# Mutating a nanobody against an eL8/eL30/eS12/Gadd45 domain protein

The target is a ribosomal protein eL8/eL30/eS12/Gadd45 domain-containing protein.

Target sequence: MPGNILFALSLCRKAGALVMGFDSVKDSVGKGKAQLVLCAGDLSEGTRRRVGAFCEDWVEVADLPETQFALAQISKKTTGVFAVTDPELAKLCRKNLAAQAANQKEERPCQ

Starting nanobody (each chain is numbered sequentially): QVQLQESGGGLVQAGGSLRLSCAASGNTSSVRSVGWYRQAPGKEREFVAAILRLNLTFYADSVKGRFTISRDNAKNTVYLQMNSLKPEDTAVYYCASRARGYWGQGTQVTVSS

All structures and binding effects here come from computation, not measurement.

## Design 1: R32G

Problem: Does R32G, in CDR1, make the starting nanobody stickier to the target?

Solution: Yes, it is predicted to be stickier. The backbone hydrogen bond to target D57 fades to a faint contact. Binder D61 gains packing against target K31, while binder L52 loses target F54. These shifts do not clearly explain the gain. This design becomes the baseline, the best so far, on which further mutations are made.

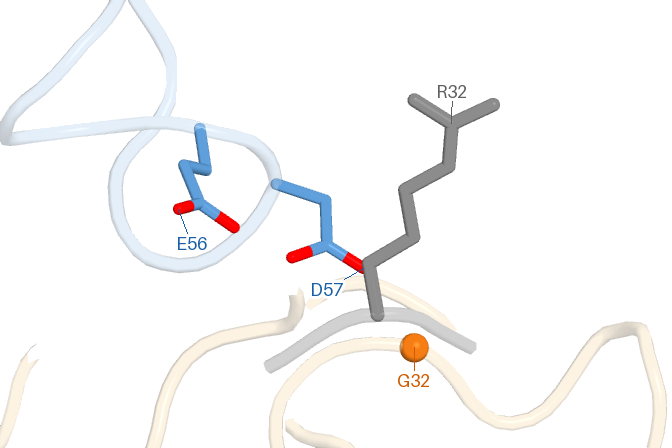
R32G near target E56 and D57, with the old side chain gray, the new one orange and target residues blue. The close-ups each come from a single predicted structure, whose polar contacts are dashed; the text goes by what most predictions agree on, which may be fewer bonds.

## Design 2: L52I

Problem: Can the CDR2 variant L52I out-bind the baseline?

Solution: No, it falls short in the prediction. Isoleucine keeps leucine's packing against target E56 and W58 and adds F54, so the contacts do not account for the loss. Its branch close to the backbone may fit less comfortably. L52 stays.

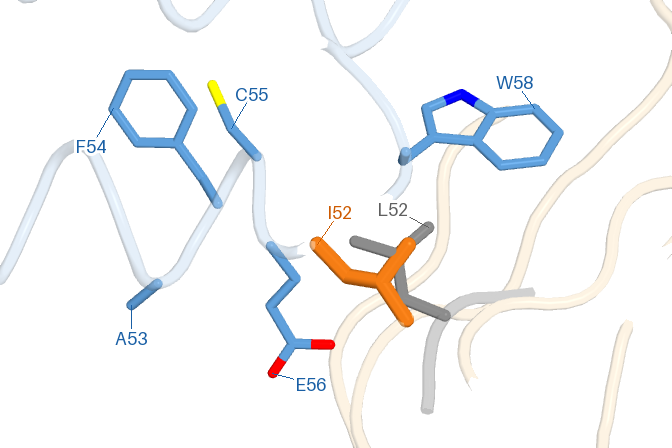
L52I beside target F54, E56 and W58.

## Design 3: S33Y and A50W

Problem: Would S33Y in CDR1 with A50W in CDR2 count as affinity maturation?

Solution: No, predicted affinity erodes sharply, and no reliable binding pose emerges. In the baseline, both small residues lie against target W58, and S33 hydrogen-bonds to target D57. Two large rings probably crowd this space, though neither can be blamed individually. The baseline stands.

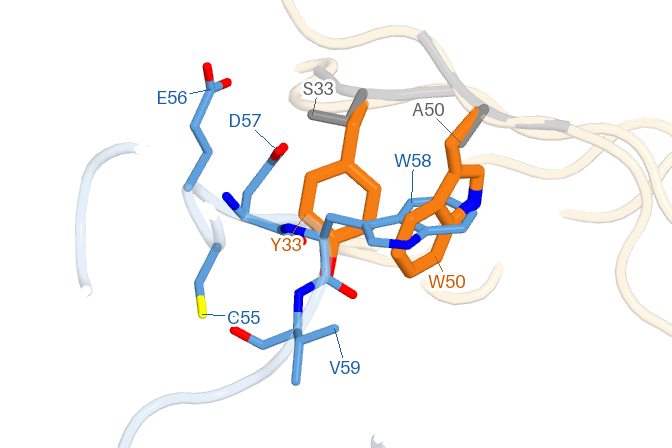
S33Y and A50W laid onto the baseline pose, near target D57 and W58.

## Design 4: Y59H

Problem: Is the effect of Y59H, in CDR2, positive, negative or null for affinity?

Solution: Essentially null, as modelled. Tyrosine only grazes target G30 and K31, and histidine grazes G30 alone. Such a peripheral position probably contributes little with either ring. Y59 is kept.

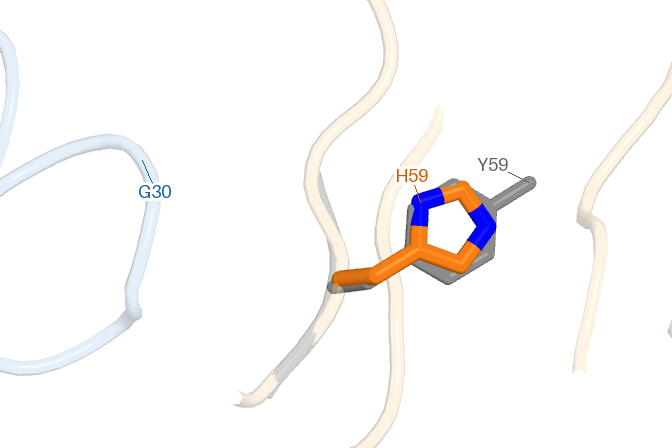
Y59H next to target G30.

## Design 5: L54H and A99L

Problem: Do L54H in CDR2 and A99L in CDR3 make the binder stickier?

Solution: Yes, it is predicted to be much stickier. Binder L54 packs against target E56 and bonds to it through the backbone, whereas histidine offers that acid a side-chain hydrogen bond. At binder position 99, alanine contacts only target D57, while leucine spreads over D57, W58, V59 and E60. The polar pairing and the wider packing could each help, but their shares are unknown. Both enter the baseline.

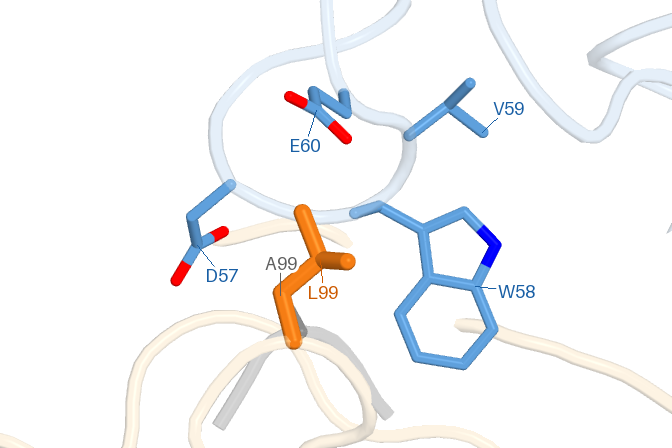
A99L along target D57, W58, V59 and E60.

## Design 6: V34F, R100P and G101Q

Problem: Can a variant with V34F in CDR1 and R100P and G101Q in CDR3 out-bind the baseline?

Solution: Yes, the prediction says it can. F34, like valine, only brushes target W58. P100 gives up arginine's salt bridge to target D57, and position 101 has no lasting contact with either residue.

Elsewhere, binder G32 gains a backbone hydrogen bond to target D57, and binder S33 gains packing there as binder R53 loses it. Binder F58 now reaches target F54. The benefit may be indirect, through loop shape, and cannot be assigned to one mutation. All three are carried forward.

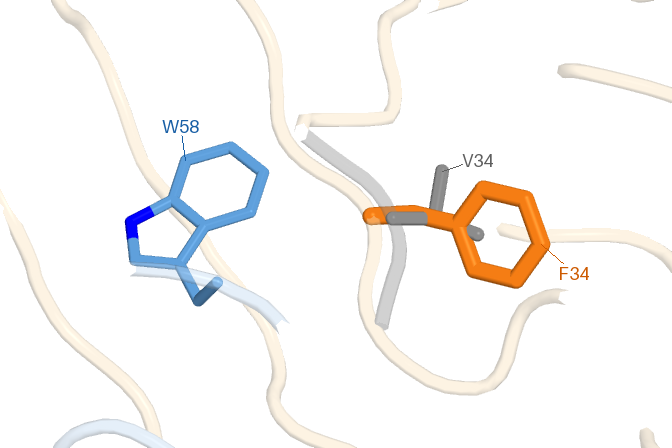
V34F near target W58.

## Design 7: F34M and L99K

Problem: Would F34M with L99K be considered an affinity-maturing change?

Solution: No, computed affinity falls steeply. M34 remains marginal to target W58. K99 keeps packing against target D57 but loses leucine's backbone hydrogen bond to it and the contacts with W58, V59 and E60. Binder S33 also stops packing on target D57. Lysine seems a poor substitute despite the nearby acids, although F34M may share the cost. Neither is kept.

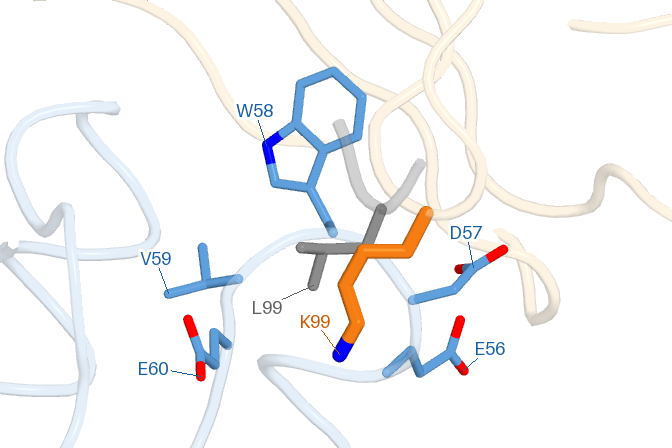
L99K beside target D57, W58, V59 and E60.

## Design 8: L52Y, R53K and H54R

Problem: Is the effect of L52Y, R53K and H54R, all in CDR2, positive, negative or null?

Solution: Strongly negative for predicted affinity. Y52 keeps leucine's packing and adds a hydrogen bond to the backbone of target F54. K53 loses arginine's salt bridge to target D57, and R54 trades histidine's hydrogen bonds and packing at target E56 for a salt bridge.

Binder S33 gains a hydrogen bond to target E56, but binder S33, L56 and F58 lose packing on target D57, F54 and V29, respectively. The new polar bonds apparently cannot offset a looser fit. The baseline is unchanged.

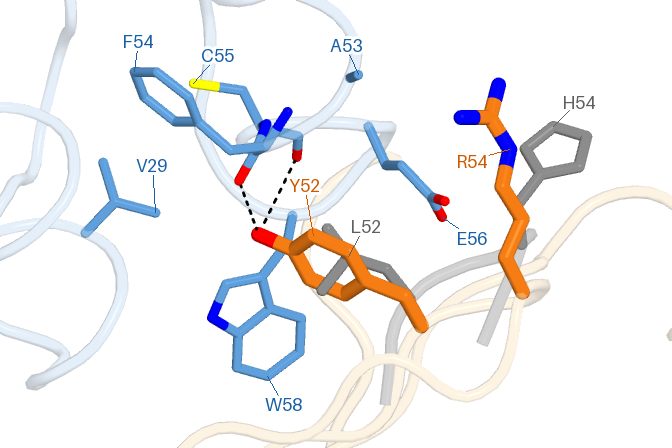
L52Y and H54R near target F54, C55, E56 and W58.

## Design 9: G32L, L52A and F58L

Problem: Do G32L in CDR1 and L52A and F58L in CDR2 make the binder stickier?

Solution: No, it is modelled as far less sticky, with no dependable pose. Baseline G32 bonds to target D57 through the backbone. Binder L52 covers target F54, C55, E56 and W58, while binder F58 covers target V29, G30, F54 and W58. Shrinking both plausibly removes much of the hydrophobic contact, and G32L may add to the damage. All are dropped.

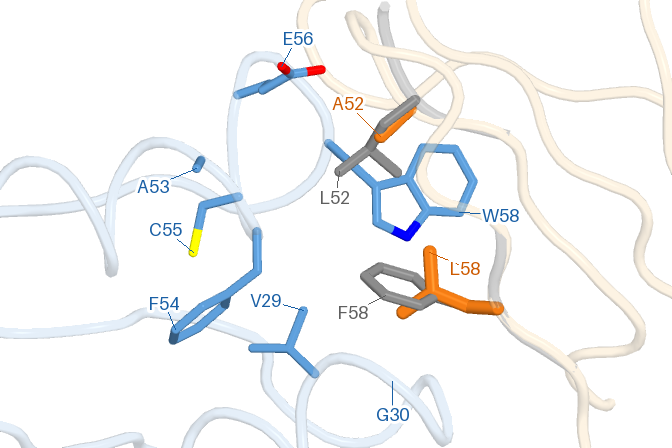
F58L and L52A laid onto the baseline pose, near target V29, G30, F54 and W58.

## Design 10: S33W

Problem: Can the S33W variant out-bind the baseline?

Solution: No, it is predicted to fall far short, and its placement becomes uncertain. Serine hydrogen-bonds to target D57 through both backbone and side chain, and nestles against D57 and W58. This lone mutation suggests that the site needs serine's small size, its hydroxyl, or both. S33 stays.

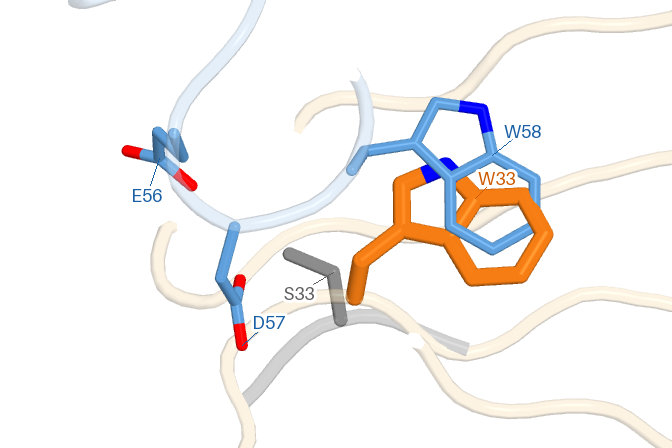
S33W laid onto the baseline pose, by target E56, D57 and W58.

## Design 11: L52E and L56F

Problem: Would L52E with L56F, both in CDR2, mature affinity?

Solution: No, expected affinity erodes badly, and no convincing pose is found. Both baseline leucines pack against target F54, and L52 also touches target C55, E56 and W58. Glutamate would bring negative charge beside aromatic rings and another acid, a likely mismatch, though the larger F56 could also interfere. Both leucines remain.

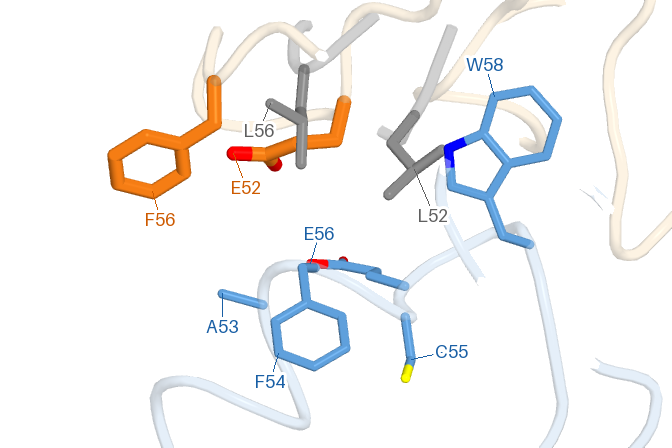
L52E and L56F near target F54, E56 and W58.

## Design 12: L99Y

Problem: Is the effect of L99Y on affinity positive, negative or null?

Solution: Negative, by prediction. Tyrosine retains the backbone hydrogen bond to target D57 and the packing from D57 through E60, so the contacts leave the decline unexplained. Leucine's compact shape may simply suit this surface better. L99 is kept.

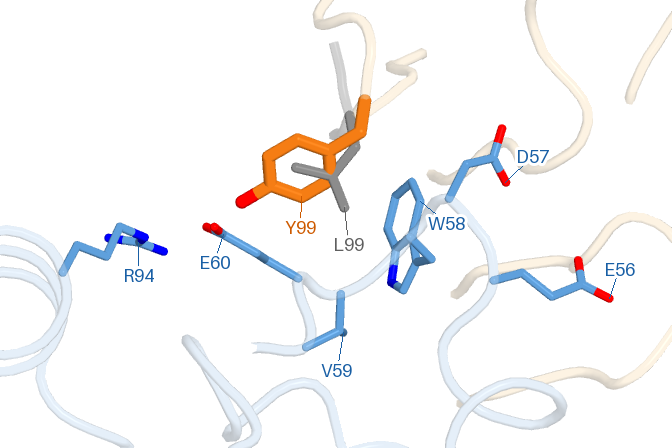
L99Y among target D57, W58, V59, E60 and R94.

## Design 13: G32L

Problem: Does G32L alone make the binder stickier?

Solution: No, it is computed to be less sticky. The backbone hydrogen bond to target D57 survives, but other binder residues suffer. S33 loses its packing on target D57, R53 its salt bridge to D57, and H54 a hydrogen bond to target E56. A side chain here may disturb how CDR1 and CDR2 settle together. G32 stays.

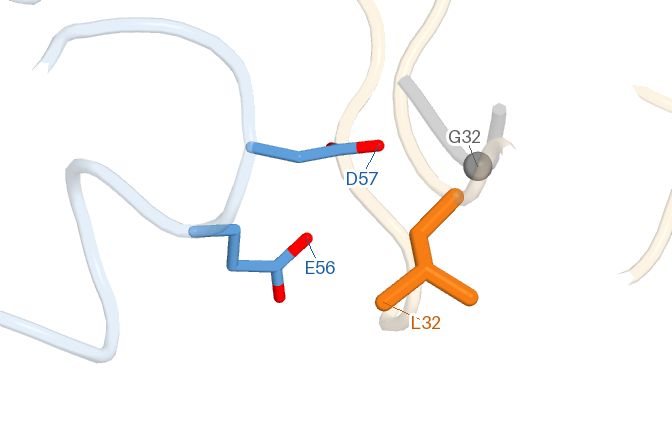
G32L beside target E56 and D57.

## Design 14: S33K, L52N and F58Y

Problem: Can a variant with S33K, L52N and F58Y out-bind the baseline?

Solution: No, it falls well short in the model, without a trustworthy pose. Long lysine replaces the serine bonded to target D57, while the two residues covering target F54 and W58 become more polar. Crowding or weaker hydrophobic packing could be responsible, but the causes cannot be separated. None is adopted.

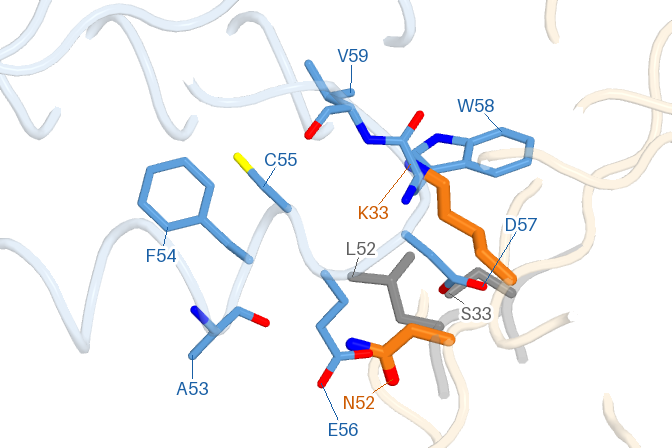
S33K and L52N laid onto the baseline pose, near target F54, D57 and W58.

## Design 15: S33Y and G35D

Problem: Would S33Y with G35D, both in CDR1, be an affinity-maturing change?

Solution: No, predicted affinity drops heavily, and the complex has no reliable arrangement. Tyrosine replaces the small partner of target D57. Aspartate adds bulk and charge where glycine just skims target W58. Either could obstruct the fit, so the individual effect of G35D is unknown. The baseline holds.

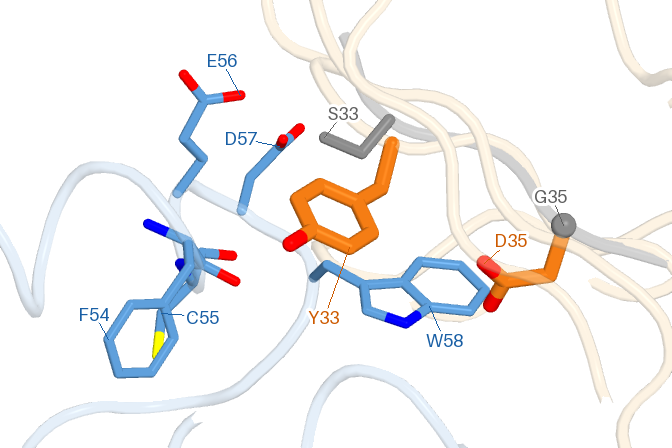
S33Y and G35D laid onto the baseline pose, near target D57 and W58.

## Design 16: G32K

Problem: Is the effect of G32K on affinity positive, negative or null?

Solution: The predicted effect is negative. Lysine keeps the backbone hydrogen bond to target D57 but forms no salt bridge with it. Binder R53 loses its own bridge to that residue, and binder H54 stops packing on target E56. Glycine has now outperformed arginine, leucine and lysine, suggesting that flexibility or lack of bulk matters more here than charge. G32 remains.

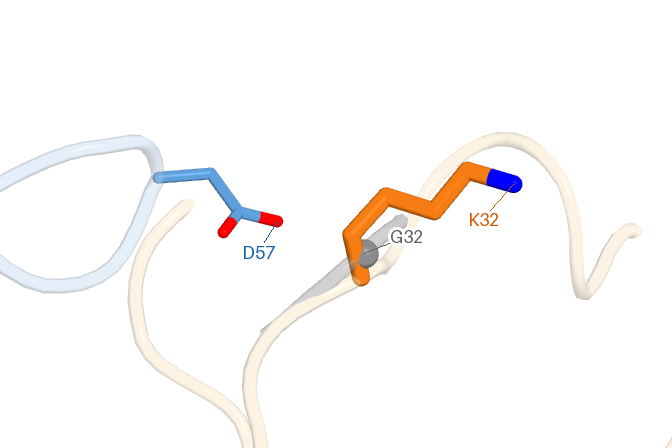
G32K next to target D57.

## Design 17: S33L and L99E

Problem: Do S33L and L99E make the binder stickier?

Solution: No, it is expected to be much less sticky, and no credible pose appears. Leucine lacks the hydroxyl that binder S33 offers target D57. Glutamate puts an acid where binder L99 packs beside the acidic target D57 and E60. A lost hydrogen bond and charge repulsion are both plausible causes. Neither mutation is retained.

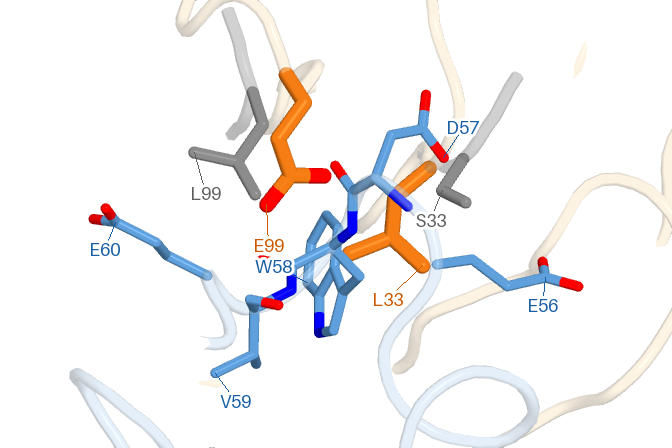
L99E and S33L laid onto the baseline pose, along target D57, W58 and E60.

## Design 18: A96L

Problem: Can the CDR3 variant A96L out-bind the baseline?

Solution: No, the prediction is roughly a tie. Alanine scarcely reaches target W58, whereas leucine packs against it. There appears to be room, but an extra contact on this already well-covered ring brings no clear benefit. A96 stays.

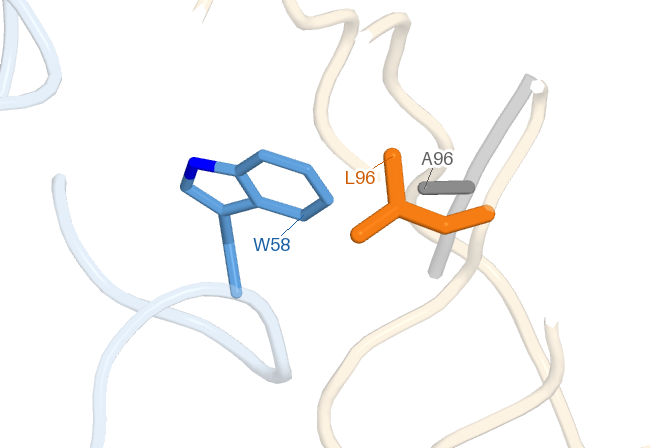
A96L beside target W58.

## Design 19: F34W, L52F and Y59S

Problem: Would F34W, L52F and Y59S together mature affinity?

Solution: No, modelled affinity erodes greatly. W34 and S59 remain marginal to target W58 and G30, respectively, and F52 touches the same residues as leucine. Binder S33 gains a hydrogen bond to target E56, but binder H54 loses its packing and a hydrogen bond there, and binder R53 loses its salt bridge to target D57. The larger rings may displace CDR2, though no single mutation is isolated. The baseline stands.

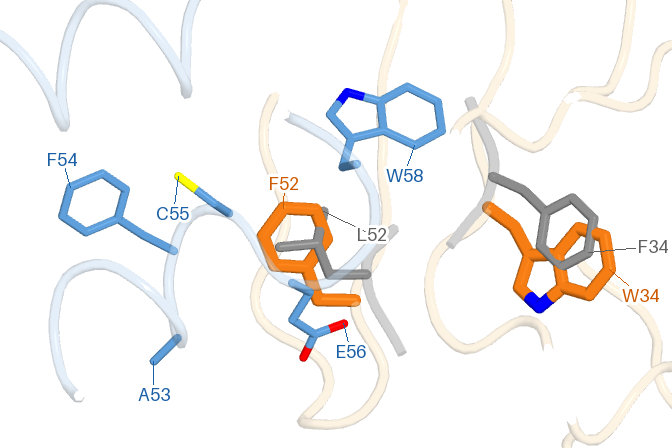
L52F and F34W near target F54, E56 and W58.

## What the predictions favor

Design 6 is the best overall, carrying R32G, V34F, L54H, A99L, R100P and G101Q. It has a confidently modelled interface and is predicted to bind far better than the starting nanobody.

Final sequence: QVQLQESGGGLVQAGGSLRLSCAASGNTSSVGSFGWYRQAPGKEREFVAAILRHNLTFYADSVKGRFTISRDNAKNTVYLQMNSLKPEDTAVYYCASRLPQYWGQGTQVTVSS

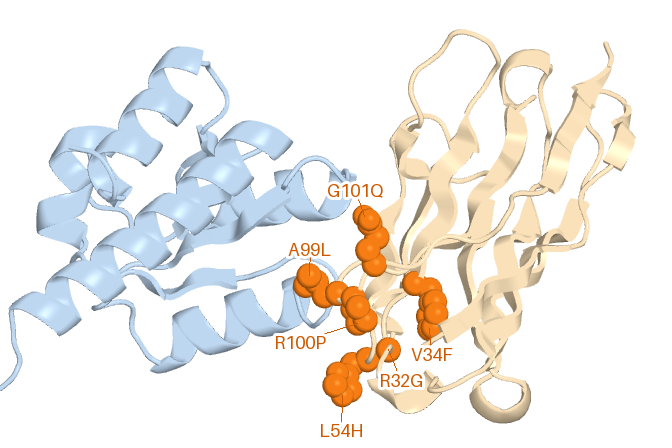
The final complex, with the target pale blue, the binder pale orange and side chains that differ from the start as orange spheres.

The predicted interface centers on target W58, surrounded by binder S33, Y37, F47, A50, L52, F58, R98 and L99. The predictions favor leucine at binder positions 52 and 99, where even isoleucine and tyrosine, respectively, fare worse. Binder L56 and F58 extend the hydrophobic cover over target F54, and binder D61 pairs with target K31.

Target E56 and D57 appear to want precisely placed polar partners. In the binder, these are a small hydroxyl-bearing S33, R53 for a salt bridge, H54 for hydrogen bonding, and the backbones of G32 and L99.

The predictions argue against long side chains at binder position 32 and bulk at 33. Charge at 52 or 99 and shrinking 52 and 58 also look unfavorable, though these appear only in combined mutations. Histidine at 59 and leucine at 96 are tolerated without gain. Overall, the favored binder preserves close packing around target W58 together with the bonds to target E56 and D57.